Engineer: The target is the type IV pilus biogenesis protein PilM from Yersinia: MGYGYLVMILVFGIMMNSDSFLAENTQSNTETQERLELDVLSTQIFIYRGSVRNYLESHPTQEGGVADTALSLPSGFIKDTRIKNLFNAGTAYVYCNAECPTGLESALSEKSDGSLMVGRKQNGYFYVKGEANKDILLSTNIANGDVVYIVK

The starting minibinder is: DDFEFSEEELSEEEREELMMALYMFKYVFLKFALQLLKKGGVSKEAIELLEQDFDEVFKAFEEFIRDL

Predicted complex (target, then binder):
């Protein structure tokens, strides 16, 4: 276990004890809350993708969806119900249904260091903003507009 | 409480485990920051400062792990 994790925990604990200048500001806090919720969701998808990849490596012929209880999810991880998986033809897909917030694709792309495996379903196909994409047909289980993380 | 990497390269599996642990810490931080904001006892400016400090530390560790 590295000291970096302990430093993060200590810094976090010190910051949590600050209570100066506390003020109720419900209207301006709505934008900040939405951003934090987006960051939580995108972080969850990135973590979930890792567990899905591990399952794919162990089950290369898997087809269809895999229950979350069959995935080796990290302890303490509580998945947002909007996050789904699908396995097909040696590839896995992590996607977020149409109720997922605007900006999710960009947040995920940033976490994956600009990966071309993050995009959305557009007209039945996988689309990455700013790229001329190959014709990758996505399953009908994934709705147009859904954010999709392709896991190989 | 310590380990030495001075002469050994991490495996890809070890690197991925470290990266996932780092992102779990980020997940916990973000949930806690969100709870503080929702309670209404902490200003958004305080949350933003906390995020800036966290992000600096997080980026440093993320880059370190990717370069191992």
């Amino acid at each position: 276990m590295g000291y970096g994790y302990l430093v993060m925990i200590l810094v976090f604990g010190i910051m949590m004890n600050s209570d100066s200048f506390l003020a109720e500001n419900t209207q301006s806090n709505t934008e900040t809350q939405e951003r934090l919720e987006l960051d939580v969701l995108s972080t969850q998808i990135f973590i979930y993708r890792g567990s899905v990849r591990n399952y794919l490596e162990s089950h290369p012929t898997q087809e269809g969806g895999v229950a979350d209880t069959a995935l080796s999810l990290p302890s303490g991880f509580i998945k947002d119900t909007r996050i789904k998986n699908l396995f097909n033809a040696g590839t896995a897909y992590v996607y977020c249904n149409a109720e997922c917030p605007t900006g999710l694709e960009s947040a995920l792309s940033e976490k994956s260091d600009g990966s071309l495996m993050v995009g959305r379903k557009q007209n039945g196909y996988f689309y990455v903003k700013g790229e001329a994409n190959k014709d990758i047909l996505l399953s009908t289980n994934i709705a147009n507009g859904d954010v999709v993380y392709i896991v190989k | 409480d310590d380990f030495e990497f001075s002469e050994e390269e991490l495996s890809e599996e070890e690197r991925e485990e470290l990266m996932m642990a780092l992102y779990m810490f980020k997940y916990v931080f973000l949930k806690f920051a969100l709870q503080l904001l929702k309670k209404g006892g902490v200003s958004k400016e305080a949350i933003e400062l906390l995020e800036q400090d966290f992000d600096e530390v997080f980026k440093a560790f993320e880059e370190f792990i990717r370069d191992l």

Analyst: All structures and outcomes here come from computational prediction, with nothing measured in a lab.

Engineer: With L30R+L50Q+E62Y, would the binder hold the target more firmly?

Analyst: No, far less firmly, the model predicts. Binder L30, in helix 1, lies against target D39 and V40. Arginine forms a salt bridge to D39 but gives up V40, possibly a poor trade for hydrophobic contact. Neither Q50 nor Y62 touches the target steadily.

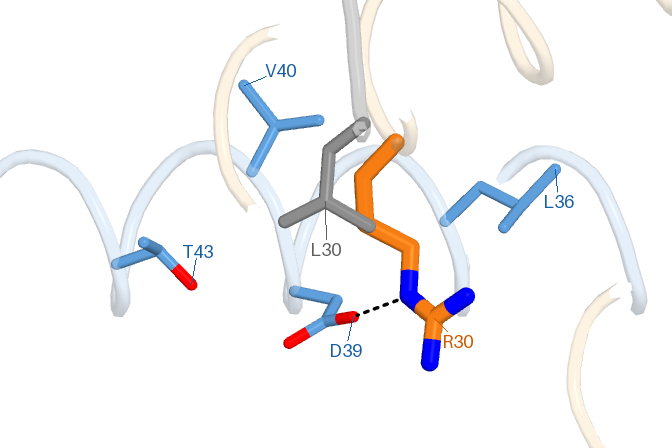
L30R near target D39 and V40, with the old side chain gray, the new one orange and target residues blue. Throughout, dashed lines are the polar contacts of just the one model drawn; the description keeps to bonds found in a majority of the models.

Engineer: Does F32Y+D53P compromise binding?

Analyst: No, predicted binding matches the baseline, which stays. Neither position had a steady target contact. The binder shifts and its Y32 reaches target M15, with no net benefit.

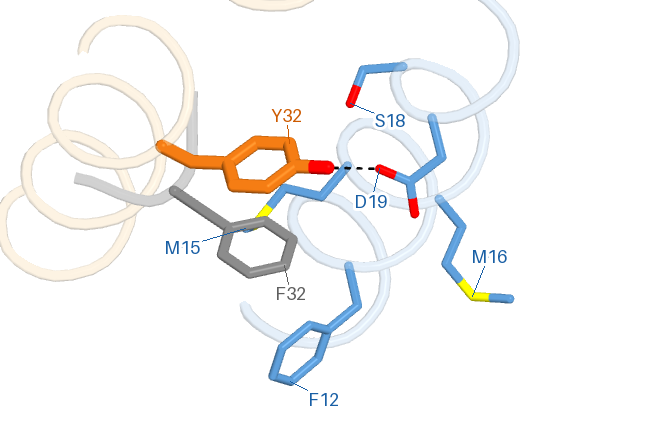
F32Y near target F12, M15 and M16.

Engineer: Imagine the baseline with only L18I+F58Y changed. How would affinity compare?

Analyst: Predicted affinity is far lower, and the binder has no reliable placement. Neither original residue contacts the target steadily, so the contacts don't explain it.

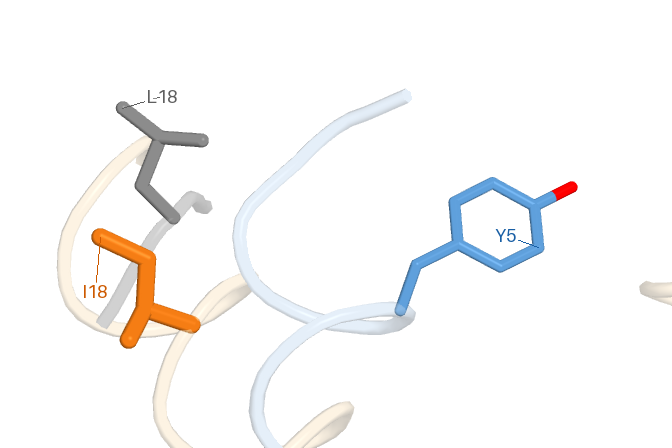
L18I with target Y5.

Engineer: Would L50Y+E51D strengthen the grip?

Analyst: No, the modelled grip weakens greatly. In helix 2, Y50 reaches target L36, while D51 keeps the salt bridge to target R35. But the binder shifts, separating its E16 from target R53 and its L34 from target Q33, which may outweigh the gains.

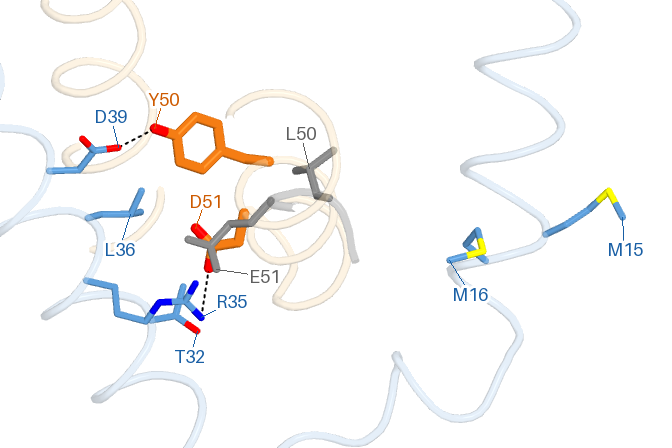
L50Y+E51D near target R35, L36 and D39.

Engineer: Is it true that Y27F+L30H outperforms the baseline?

Analyst: No, it is predicted to underperform badly, with no dependable pose. Phenylalanine lacks the hydroxyl that lets binder Y27 hydrogen-bond to the backbone of target I78, and histidine brings polarity beside target V40. Either could matter.

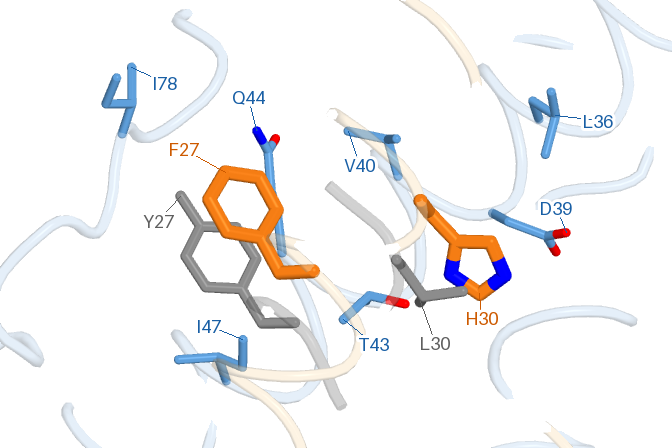
Y27F+L30H near target D39, V40, Q44 and I78.

Engineer: Would K44P+E51H give a firmer hold?

Analyst: Yes, the predicted hold is firmer, and this becomes the baseline. Binder position 44 trades target T32 for S28 and N29. E51 paired with target R35 but sat near the like-charged D39; histidine instead hydrogen-bonds to D39 and rests on L36. Binder E48 takes over R35, and binder K26 pairs with D39. Relieving repulsion may help, though proline could share the credit.

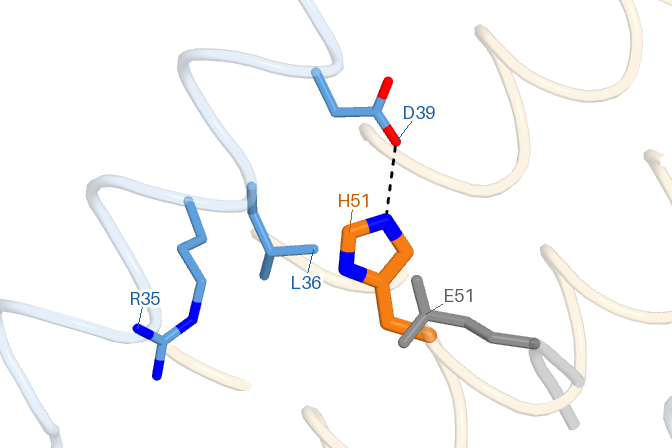
E51H near target R35, L36 and D39.

Engineer: Does L18F+L30K+L36Y compromise binding?

Analyst: Yes, severely, according to the prediction. Like arginine, lysine at 30 pairs with target D39 and loses V40. Binder K26 also loses its bridge to D39, suggesting the lysines compete. Binder F18 and Y36 make no steady contact.

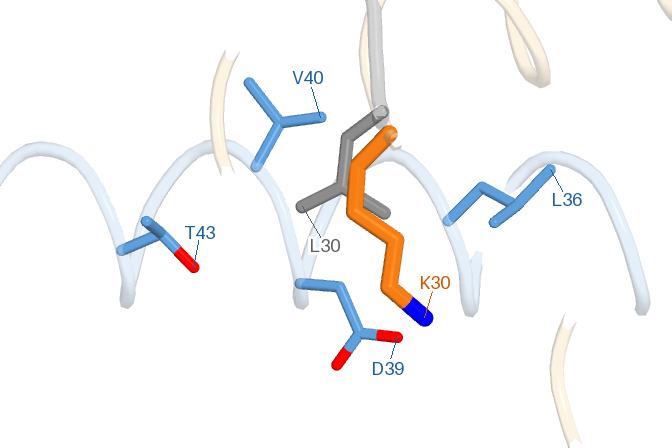
L30K near target D39 and V40.

Engineer: Suppose the only difference is A33V+L36M+F58D. What happens to affinity?

Analyst: Computed affinity falls sharply. Binder A33 sat against target L36; in a shifted pose, valine meets target M15 instead, and binder M36 finds target F21. Binder L34 loses target L36 too. Aspartate at 58 makes no steady contact, but replacing a phenylalanine could disturb the binder's own core.

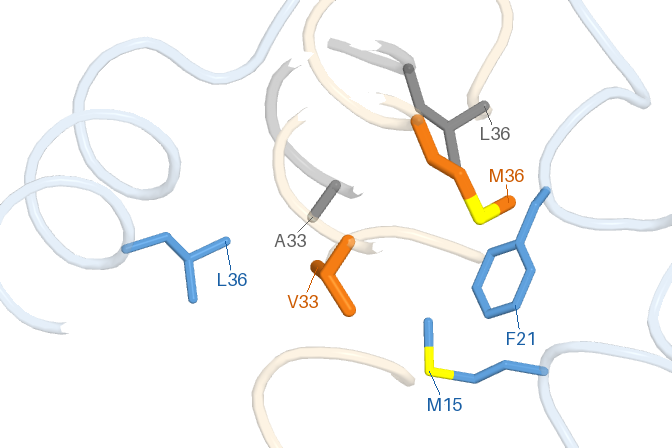
A33V+L36M near target M15, F21 and L36.

Engineer: Would E17D+Y27L+A60P tighten the grip?

Analyst: Yes, predicted binding strengthens, and all three carry forward. Leucine at 27 gives up the hydrogen bond to target I78, keeps V40, Q44 and F77, and adds T43. As the pose adjusts, binder M20 reaches target P74 and binder Y23 reaches T43. The smaller side chain may seat helix 1 better, but it isn't tested apart from D17, which grazes target N54, and P60, which has no steady contact.

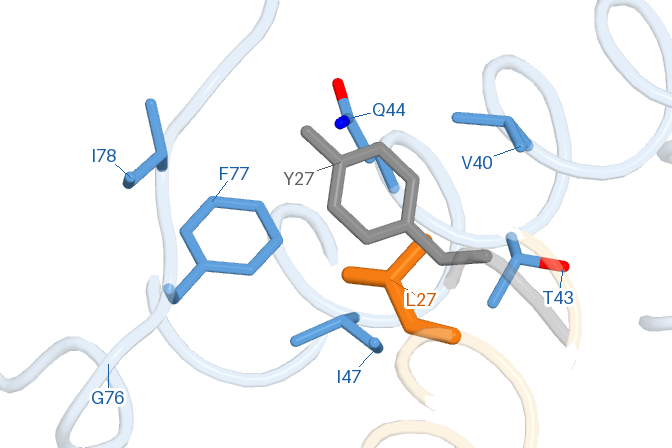
Y27L near target V40, T43, Q44 and F77.

Engineer: Is it fair to say L27Y+L34I beats the baseline?

Analyst: No, it falls far behind in the prediction. Tyrosine regains target I78 but loses V40 and T43. Binder L34 touched target Q33, L36 and E37, whereas isoleucine keeps only L36. The hydrogen bond apparently cannot make up for the poorer packing.

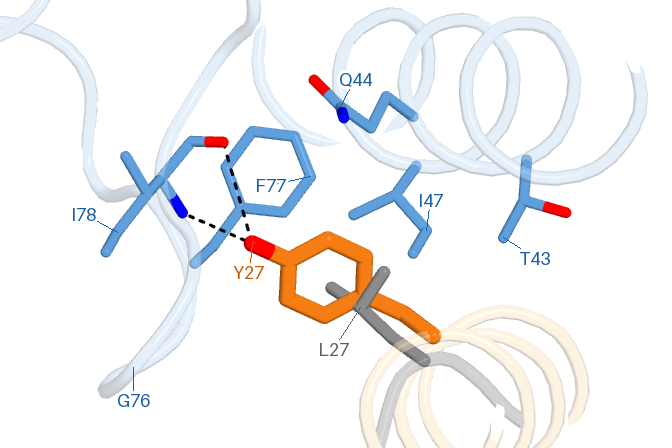
L27Y near target T43, F77 and I78, with the old binder overlaid on the new pose.

Engineer: Would the binder hold on more firmly with E16M+K26A?

Analyst: No, the expected hold is far weaker, and the pose becomes uncertain. Binder E16 paired with target R49 and R53, and binder K26 with target D39. Neither neutral replacement can form salt bridges, which plausibly explains the loss.

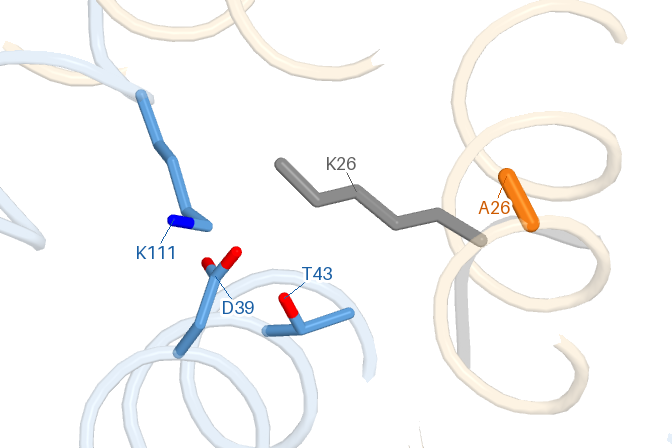
K26A near target D39 and K111, with the mutant overlaid on the earlier design's pose.

Engineer: Is binding compromised by M20I+M24I+E48Q?

Analyst: No, it is modelled as level with the baseline, which stays. Both isoleucines touch target I47, though position 20 loses G50, S51 and P74, and position 24 loses F77. Q48 only brushes target T32 and R35. A new salt bridge from binder D17 to target R53 may compensate.

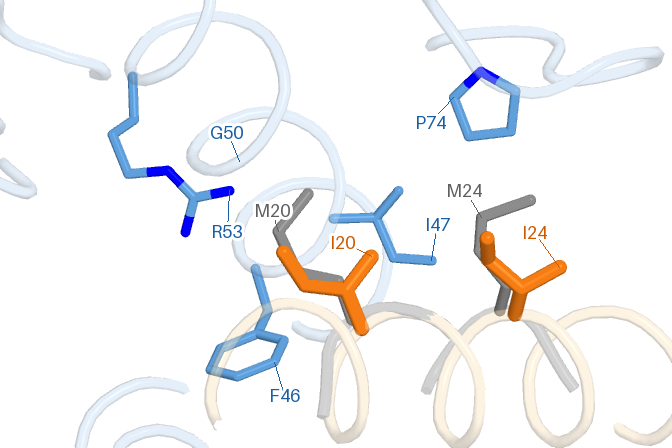
M20I+M24I near target I47, G50 and P74, with the old binder overlaid on the new pose.

Engineer: Picture the baseline with just L30Y+S43I+E48N. How does affinity compare?

Analyst: It is predicted to be much lower. Y30 loses target V40, and binder K26 loses target D39. N48 nearly lets go of target T32 and R35, while I43, in the loop, has no steady contact. Since glutamine at 48 was tolerated, position 30 is the likelier cause.

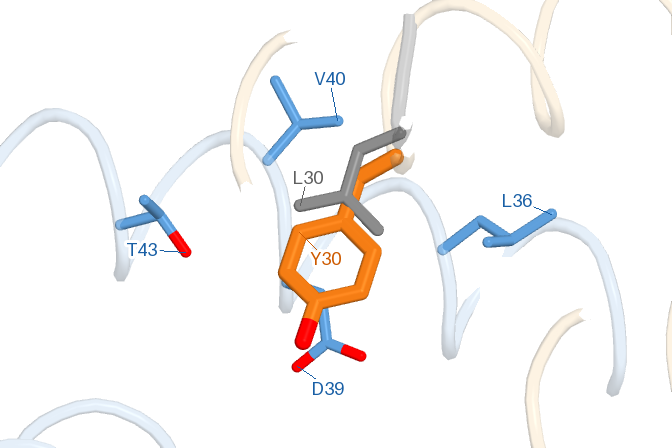
L30Y near target D39 and V40, with the old binder overlaid on the new pose.

Engineer: Would E13N+A33E+R66F strengthen binding?

Analyst: No, computed binding weakens greatly. N13 removes a like charge near target E57, but E33 puts a charge against hydrophobic target L36. Phenylalanine loses binder R66's hydrogen bond to the backbone of target K111 and its contact with D113. Binder K26 also parts from target D39, so several causes are possible.

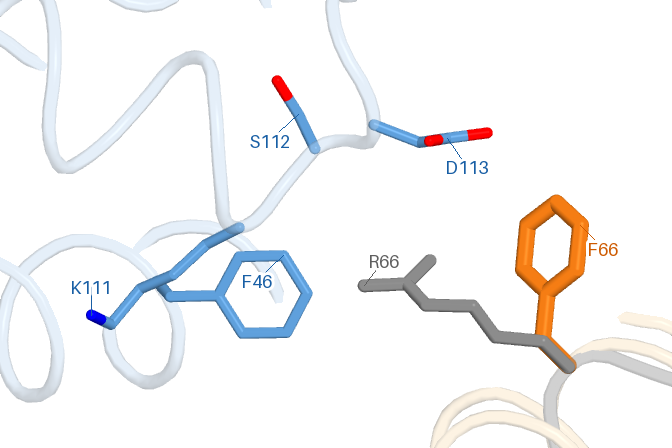
R66F near target K111, S112 and D113.

Engineer: Is it accurate that E16Q+G41F+S43Y outperforms the baseline?

Analyst: No, its predicted binding is far poorer. Uncharged Q16 only skims target R49 and R53, and binder K26 loses target D39. In the loop, Y43 gains target E24 and N25, while F41 adds no steady contact and may strain the turn.

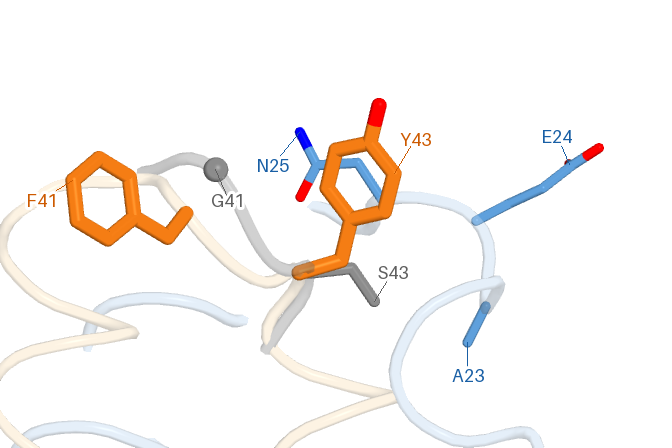
G41F+S43Y near target E24 and N25, with the old binder overlaid on the new pose.

Engineer: Would M24W+L37W+H51Y make the hold firmer?

Analyst: No, the modelled hold is much weaker. W24 loses target F77, and W37 loses target T32. Y51 still hydrogen-bonds to target D39, but the binder shifts and its M20, A33 and L34 all lose contacts. The added bulk may prevent close seating.

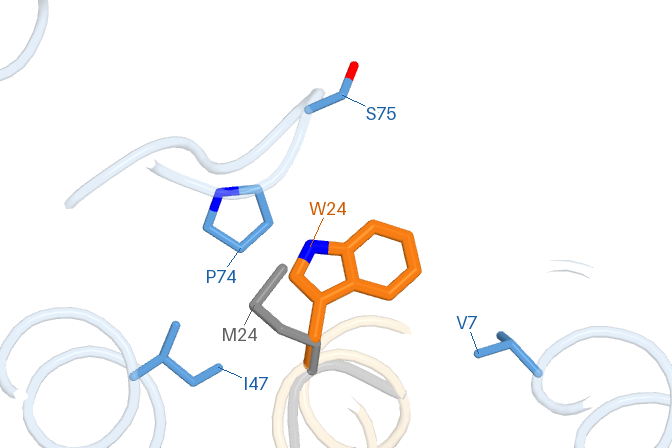
M24W near target I47 and P74, with the old binder overlaid on the new pose.

Engineer: Does Y23D+P44S+E48F compromise binding?

Analyst: Yes, predicted binding is weaker. D23 gains a salt bridge to target K111 but loses the tyrosine's contact with F46. S44 keeps only target N29, and F48 touches target R35 without the salt bridge or the hydrogen bond to T32. One new charge pair seems insufficient to cover those losses.

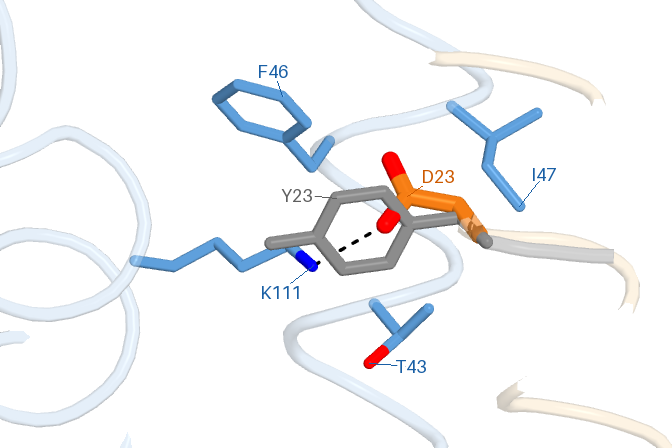
Y23D near target F46, I47 and K111, with the old binder overlaid on the new pose.

Engineer: Which design is best overall?

Analyst: The one carrying E17D+Y27L+K44P+E51H+A60P, predicted to bind far better than the start, with a confidently modelled interface: DDFEFSEEELSEEEREDLMMALYMFKLVFLKFALQLLKKGGVSPEAIELLHQDFDEVFKPFEEFIRDL

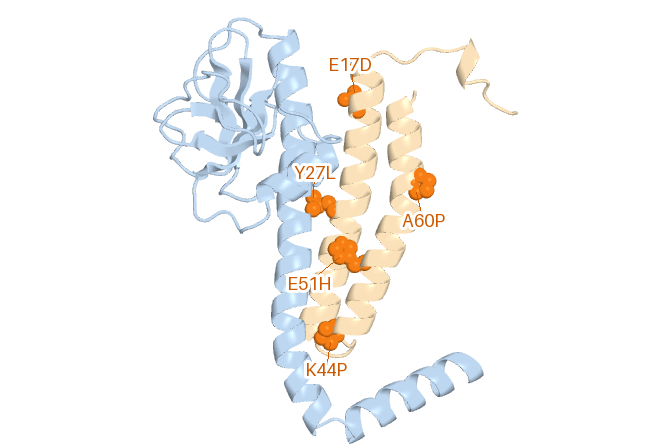
The final complex, with the target pale blue, the binder pale orange and side chains differing from the start as orange spheres.

Engineer: What does this target want from a binder?

Analyst: The predictions favor a largely hydrophobic helix 1 face along the target helix from Q33 to S51, although every mutant combines substitutions, so single preferences are inferred. Leucines at binder 27, 30, 34 and 37 and a small A33 cover target Q33, L36, V40 and their neighbors. Binder Y23 supplies a ring against target F46, while M20 and M24 reach target P74, with isoleucines tolerated at both.

Around that face, they favor an acid at binder 16 for target R49 and R53, lysine at 26 and histidine at 51 for target D39, and arginine at 66 for the backbone of target K111. Binder P44 rests near target S28 and N29, and E48 engages T32 and R35, though its charge appears dispensable.

They disfavor charged or aromatic replacements for binder L30, extra bulk at 24 and 37, neutralizing E16, and trading established packing for one new polar contact.